Q: The target is a YgiT-type zinc finger from Bacillota: MNCFVCRGWMKEEKTAFMVEIDKQIIIVKNVPSRRCTQCGETTYADDVAHELERIVNELRKSPVEVSIVDYEAKPAA

The starting binder is a nanobody: EVQLLESGGGEVQPGGSLRLSCAASGFTYRFYRESWYRQAPGKQREWVSTIDVQGETYYAESVKGRFTISRDNAKNTLYLQMSSLRAEDTAVYYCAKRPAGYFYSYYDGDAGIYWGQGTLVTVKP

Where do they meet?

A: The structures and outcomes here are all computed predictions, not measurements. Numbering runs sequentially along each chain, with no antibody scheme. The binder's CDR1 lies against the target strand carrying Met18, Val19 and Glu20. Its framework and CDR2 cover target loops around Val5 and Cys39, while CDR3 reaches a target helix near Glu53.

Q: If I introduce Y58A+D110G, does predicted binding go down?

A: Yes, it drops sharply, and no reliable pose emerges. In the starting binder, CDR2's Tyr58 hydrogen-bonds to target Arg35 and covers target Gln38, Cys39 and Gly40, whereas CDR3's Asp110 only grazes target Phe4. Losing the ring is the likelier cause, though the pair cannot be separated. The start remains the parent, the best design so far.

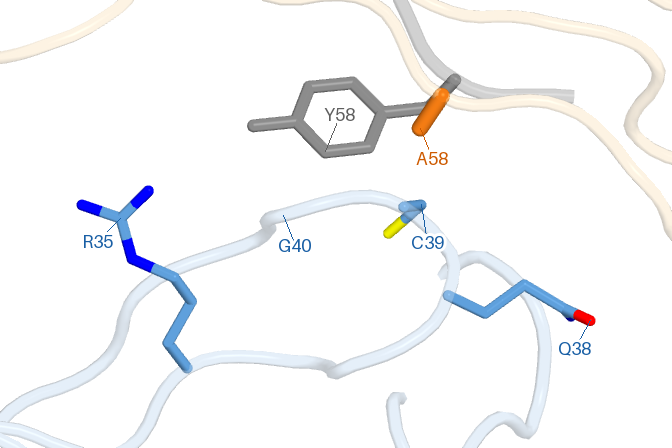
Y58A is shown by target Arg35, Gln38, Cys39 and Gly40, with the old side chain gray, the new one orange and target residues blue. In every panel, a dashed line is a polar contact in that particular model; some don't hold up in repeat predictions, and the text doesn't count them.

Q: Is F31H+R33F harmful or helpful to the modelled complex?

A: Very harmful, and the binder's placement becomes uncertain. In the parent's CDR1, Phe31 rests against target Met18, Val19, Glu20 and Ile25, and Arg33 forms a salt bridge with target Glu41. Histidine is more polar than phenylalanine, and phenylalanine lacks arginine's charge, so either substitution could be responsible.

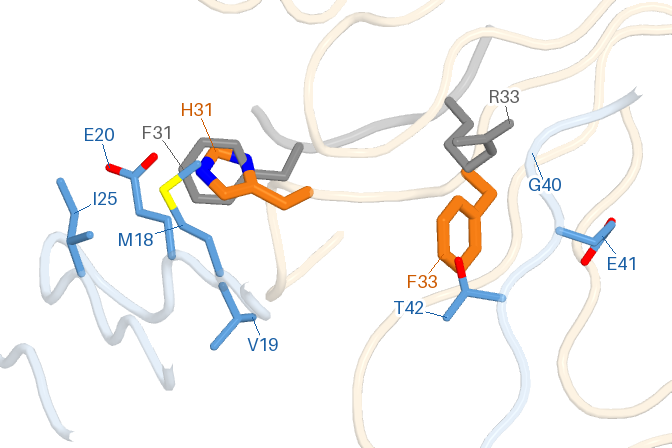
F31H+R33F is shown with target Met18, Val19, Glu20, Ile25 and Glu41.

Q: How would you categorise Q54F+Y58F: affinity-enhancing, reducing or neutral?

A: Strongly enhancing, by prediction. In CDR2, Gln54 touches target Met18, while Phe54 also reaches target Ala16, plausibly a better match for that nonpolar patch. Binder Phe58 keeps tyrosine's packing but gives up the hydrogen bond to target Arg35, which now pairs with binder Glu56. CDR1 also adjusts: Arg30 gains hydrogen bonds to target Glu20 and Lys23, while binder Tyr29 loses its bond to that glutamate's backbone. Neither substitution earns sole credit, and both enter the new parent.

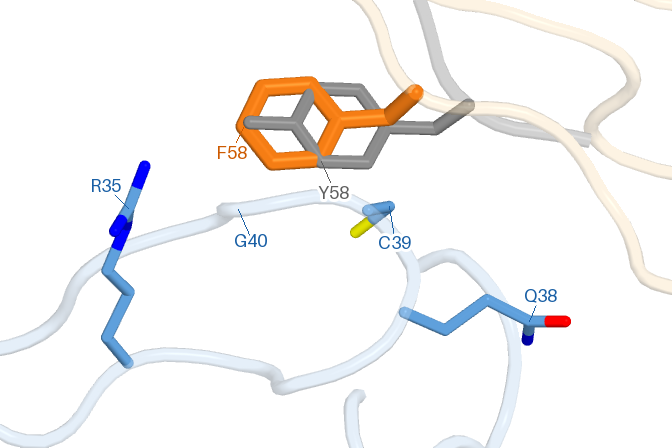
Y58F is shown beside target Arg35, Gln38, Cys39 and Gly40.

Q: Is it correct that F31N+F58M outperforms this parent in predicted binding?

A: No, it falls far short, with no dependable pose. Binder Asn31 puts a small amide where a ring meets target Met18 and Ile25. Binder Met58 stays hydrophobic but lacks a flat face to lay over target Gln38 through Gly40. Either ring, or both, may be needed.

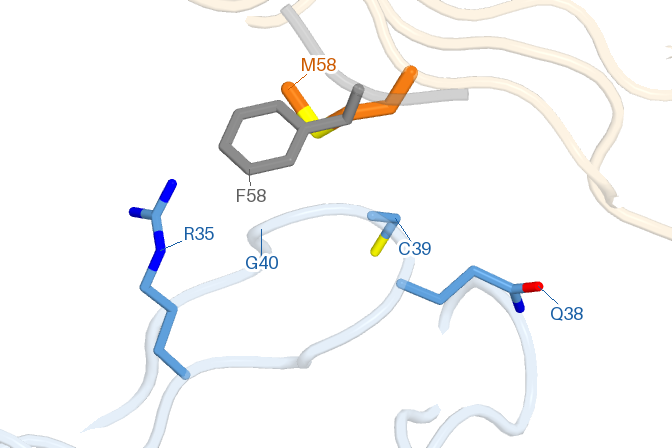
F58M is shown near target Arg35 and Gln38 through Gly40.

Q: With Y29R+R98P, is binding expected to fall?

A: Yes, it falls. CDR1's Tyr29 lies against target Glu20, which Arg29 hardly reaches despite its opposite charge. In CDR3, Pro98 forfeits arginine's salt bridge to target Glu41. The pose shifts, and binder Ala100 and Gly101 lose their contacts with target Met18, perhaps because proline reshapes the loop.

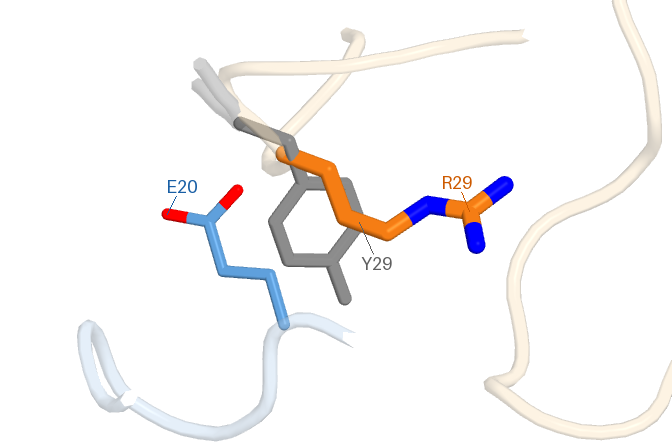
Y29R is shown next to target Glu20.

Q: Does Y59G+F103P help or harm the complex?

A: It is predicted to harm it. Binder position 59 only brushes target Gln38 either way. CDR3's Phe103 sits against target Phe17 and Leu52, whereas Pro103 merely skims target Tyr44 and Ala49. Lost hydrophobic packing is a plausible cause, though glycine might also loosen CDR2.

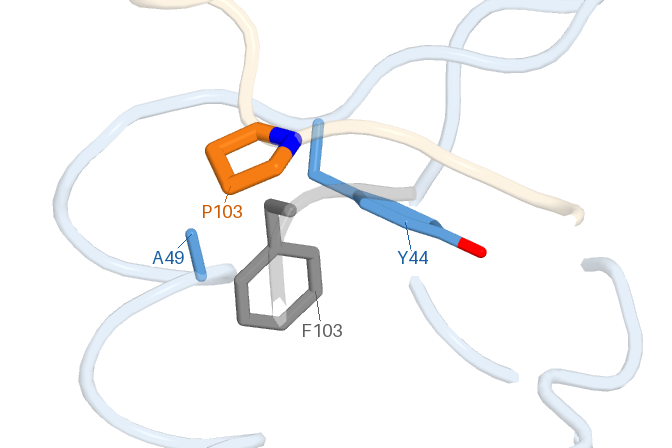
F103P is shown near target Tyr44 and Ala49, with the old binder laid onto the new pose.

Q: Is A100S+F103Y affinity-enhancing, reducing or neutral?

A: Reducing, in the model. In CDR3, Ser100 trades alanine's packing against target Met18 for a hydrogen bond to its backbone. Binder Tyr103 keeps target Phe17 and Leu52 and adds Glu53 and Val56. However, binder Arg30 loses its hydrogen bonds to target Glu20 and Lys23, which may outweigh the local gains.

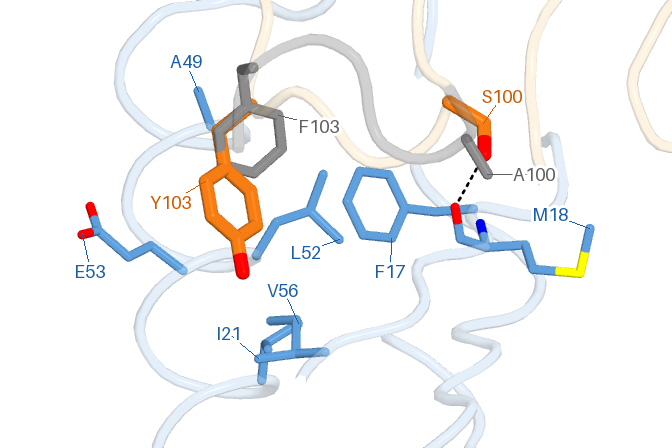
A100S+F103Y is shown with target Phe17, Met18, Leu52, Glu53 and Val56.

Q: Would F31L+F58G be expected to bind better than the parent?

A: No, far worse, and the complex cannot be modelled with confidence. Binder Leu31 offers target Met18 and Ile25 less surface than phenylalanine, and binder Gly58 leaves no side chain to cover target Gln38 through Gly40. This again suggests that the rings matter, without showing which matters more.

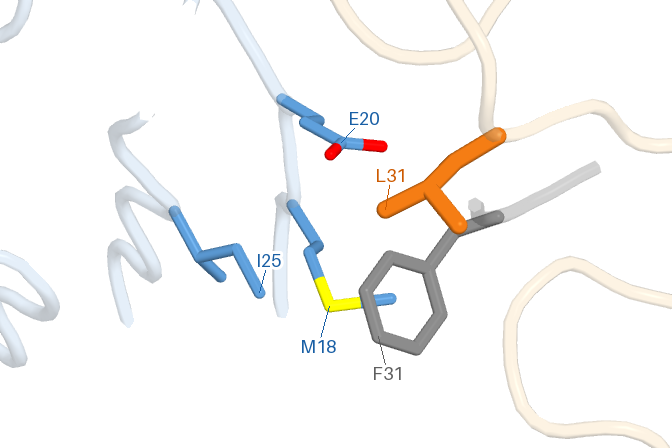
F31L is shown with target Met18, Glu20 and Ile25.

Q: If I introduce Y29H+Y104M, does predicted binding weaken?

A: Yes, greatly. In the parent, CDR1's Tyr29 contacts target Glu20, and CDR3's Tyr104 contacts Glu53 on the target helix. Both replacements are smaller, but without a trustworthy pose the contacts cannot explain so large a loss.

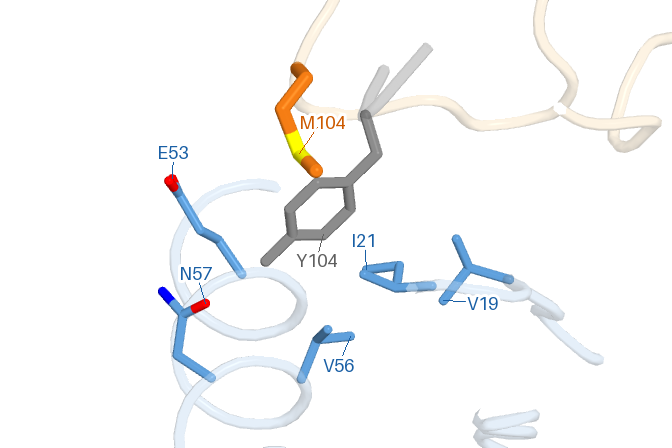
Y104M is shown among target Val19, Ile21, Glu53, Val56 and Asn57.

Q: Is D52G+R98K helpful or harmful?

A: Very harmful, as computed. Binder Lys98 keeps the salt bridge to target Glu41, and binder Gly52 loses only aspartate's faint contact with target Arg35. Yet the pose shifts, parting binder Tyr37 from target Val5 and binder Arg30 from target Lys23 and Ile25. Lysine's shorter reach or a more flexible CDR2 could be the cause.

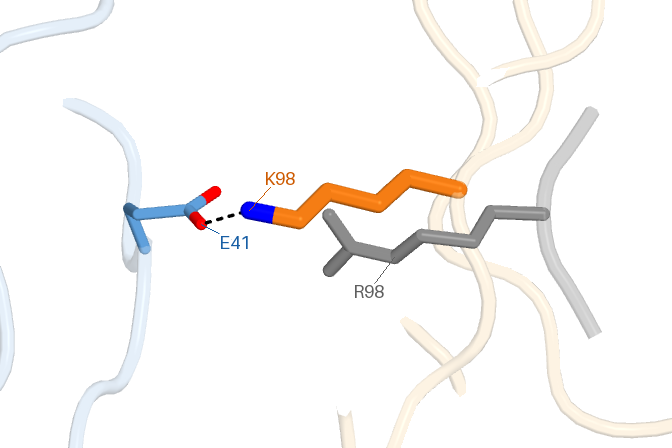
R98K is shown beside target Glu41.

Q: Where does Y29K+T57I fall: enhancing, reducing or neutral?

A: It enhances predicted affinity. Binder Lys29 lies against target Glu20, as tyrosine does, and adds a hydrogen bond to its backbone, although binder Arg30 loses some packing there. CDR2's position 57 makes no lasting target contact as threonine or isoleucine. Lysine offers the more visible explanation, but an indirect effect of isoleucine remains possible. Both carry forward into the new parent.

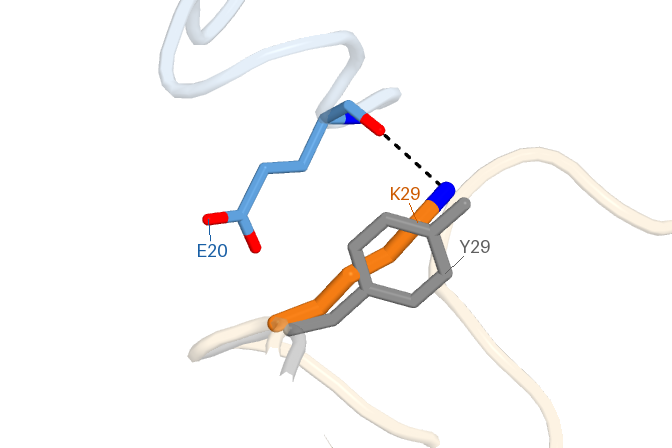
Y29K is shown beside target Glu20.

Q: Is it fair to say that T28G+A100I outperforms that parent?

A: No, its predicted binding is much weaker. Binder Gly28 loses threonine's marginal contact with target Lys23. Binder Ile100 keeps alanine's contact with target Met18 and adds Val19, so the contacts do not explain the drop. A branched side chain might strain CDR3, or glycine might loosen CDR1.

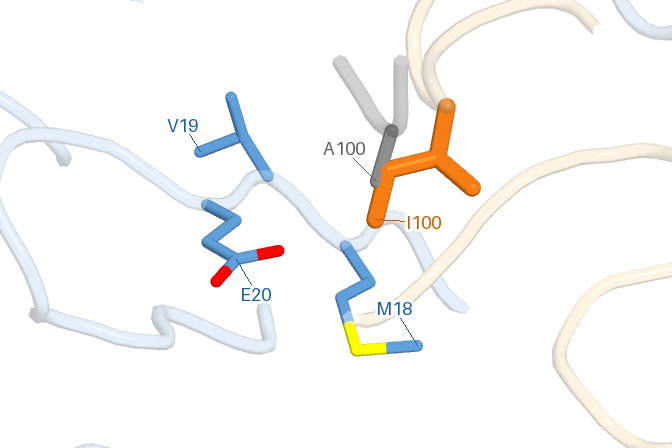
A100I is shown against target Met18, Val19 and Glu20.

Q: Does modelled binding go down with R33H+V53W?

A: Yes, steeply. Binder His33 loses arginine's salt bridge to target Glu41 and its hydrogen bond to the backbone of target Cys39. Binder Trp53 touches target Met18 as valine does, but the pose moves and neighbouring Phe54 comes off target Ala16 and Met18. Lost charge and added bulk may both contribute.

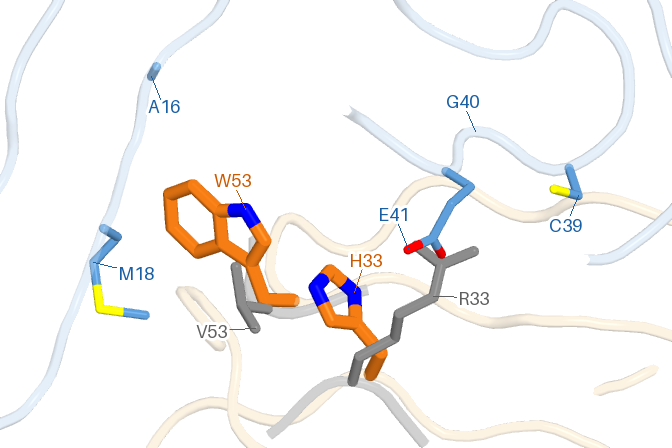
R33H+V53W is shown with target Ala16, Met18, Cys39, Gly40 and Glu41.

Q: Is R30Y+F103Y harmful or helpful?

A: Neither; the prediction is roughly neutral. Binder Tyr30 keeps the backbone hydrogen bond to target Glu20 and rests against it, but loses arginine's salt bridge and its contacts with target Lys23 and Ile25. Binder Phe103 meets target Tyr44 and Ala49 in this parent, while Tyr103 finds no stable partner. Those lost contacts seem dispensable, unless the substitutions offset each other.

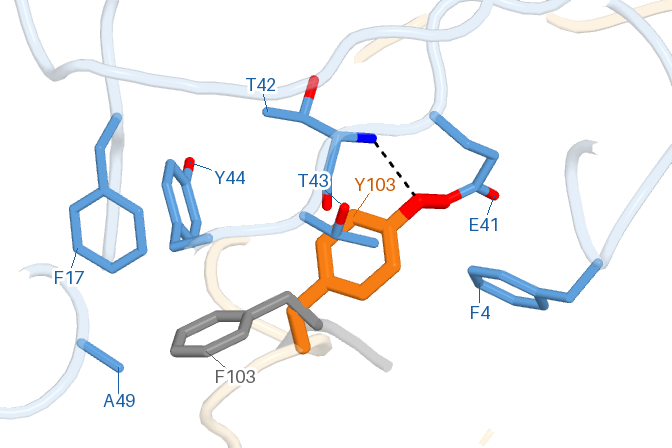
F103Y is shown near target Phe4, Phe17, Tyr44 and Ala49.

Q: How would you categorise R30E+Y59L?

A: About neutral for predicted affinity. Binder Glu30 reverses the charge and loses the salt bridge to target Glu20, retaining only its backbone hydrogen bond there. Binder Leu59, like tyrosine, just grazes target Gln38. Together with the previous round, this suggests that binder position 30 works mainly through its backbone.

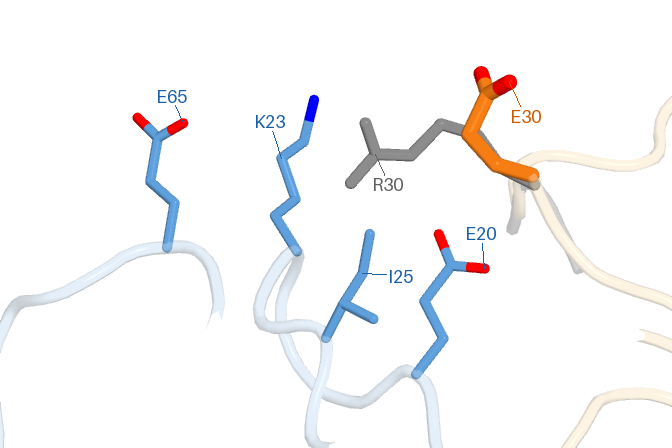
R30E is shown with target Glu20, Lys23, Ile25 and Glu65.

Q: Does F54M+G101E beat the parent in computed binding?

A: No, it trails by a wide margin. Binder Met54 keeps target Met18 but loses Ala16. Binder Glu101 touches target Val19 but lacks glycine's backbone-to-backbone hydrogen bond with target Met18, and binder Phe31 loses its backbone bond to target Glu20. A side chain at 101 may disturb the close fit along this strand, though losing the ring at 54 could also matter.

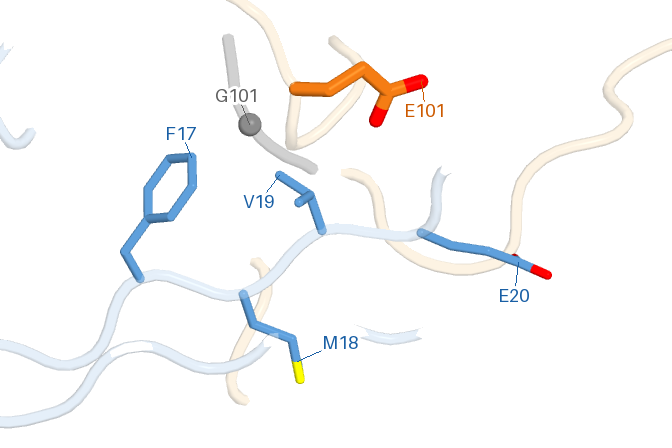
G101E is shown along target Phe17, Met18, Val19 and Glu20.

Q: Which design comes out best overall?

A: The one carrying Y29K+Q54F+T57I+Y58F, which has a confidently modelled interface and is predicted to bind far better than the start: EVQLLESGGGEVQPGGSLRLSCAASGFTKRFYRESWYRQAPGKQREWVSTIDVFGEIFYAESVKGRFTISRDNAKNTLYLQMSSLRAEDTAVYYCAKRPAGYFYSYYDGDAGIYWGQGTLVTVKP

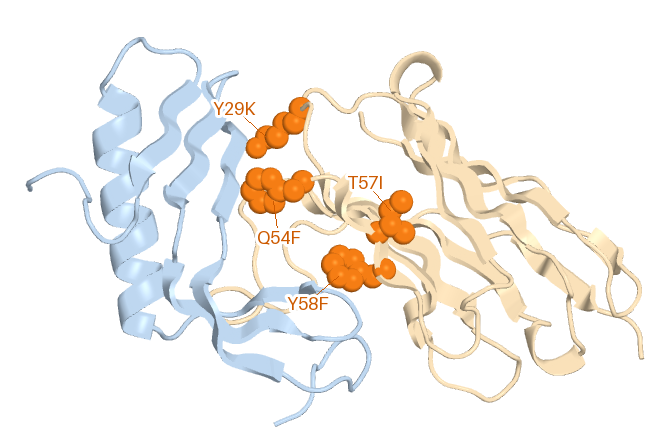
The whole final complex shows the target in pale blue and the binder in pale orange, with side chains that differ from the start as orange spheres.

Q: What does this target want from a binder?

A: The predictions favor aromatic rings at binder positions 31, 54 and 58. The first two flank target Met18, and the third covers target Gln38 through Gly40, near the framework's Trp47. They also favor binder Arg33 and Arg98 paired with target Glu41, binder Lys29 against target Glu20, and small residues in CDR3, Ala100 and Gly101, where the backbone meets the target strand.

Binder position 30 appears to tolerate quite different side chains while its backbone bond survives. The predictions argue against removing the rings, replacing the arginines at 33 and 98, adding bulk at 53, 100 or 101, or putting proline at 98 or 103. Because the substitutions come in pairs, each single-position preference remains an inference.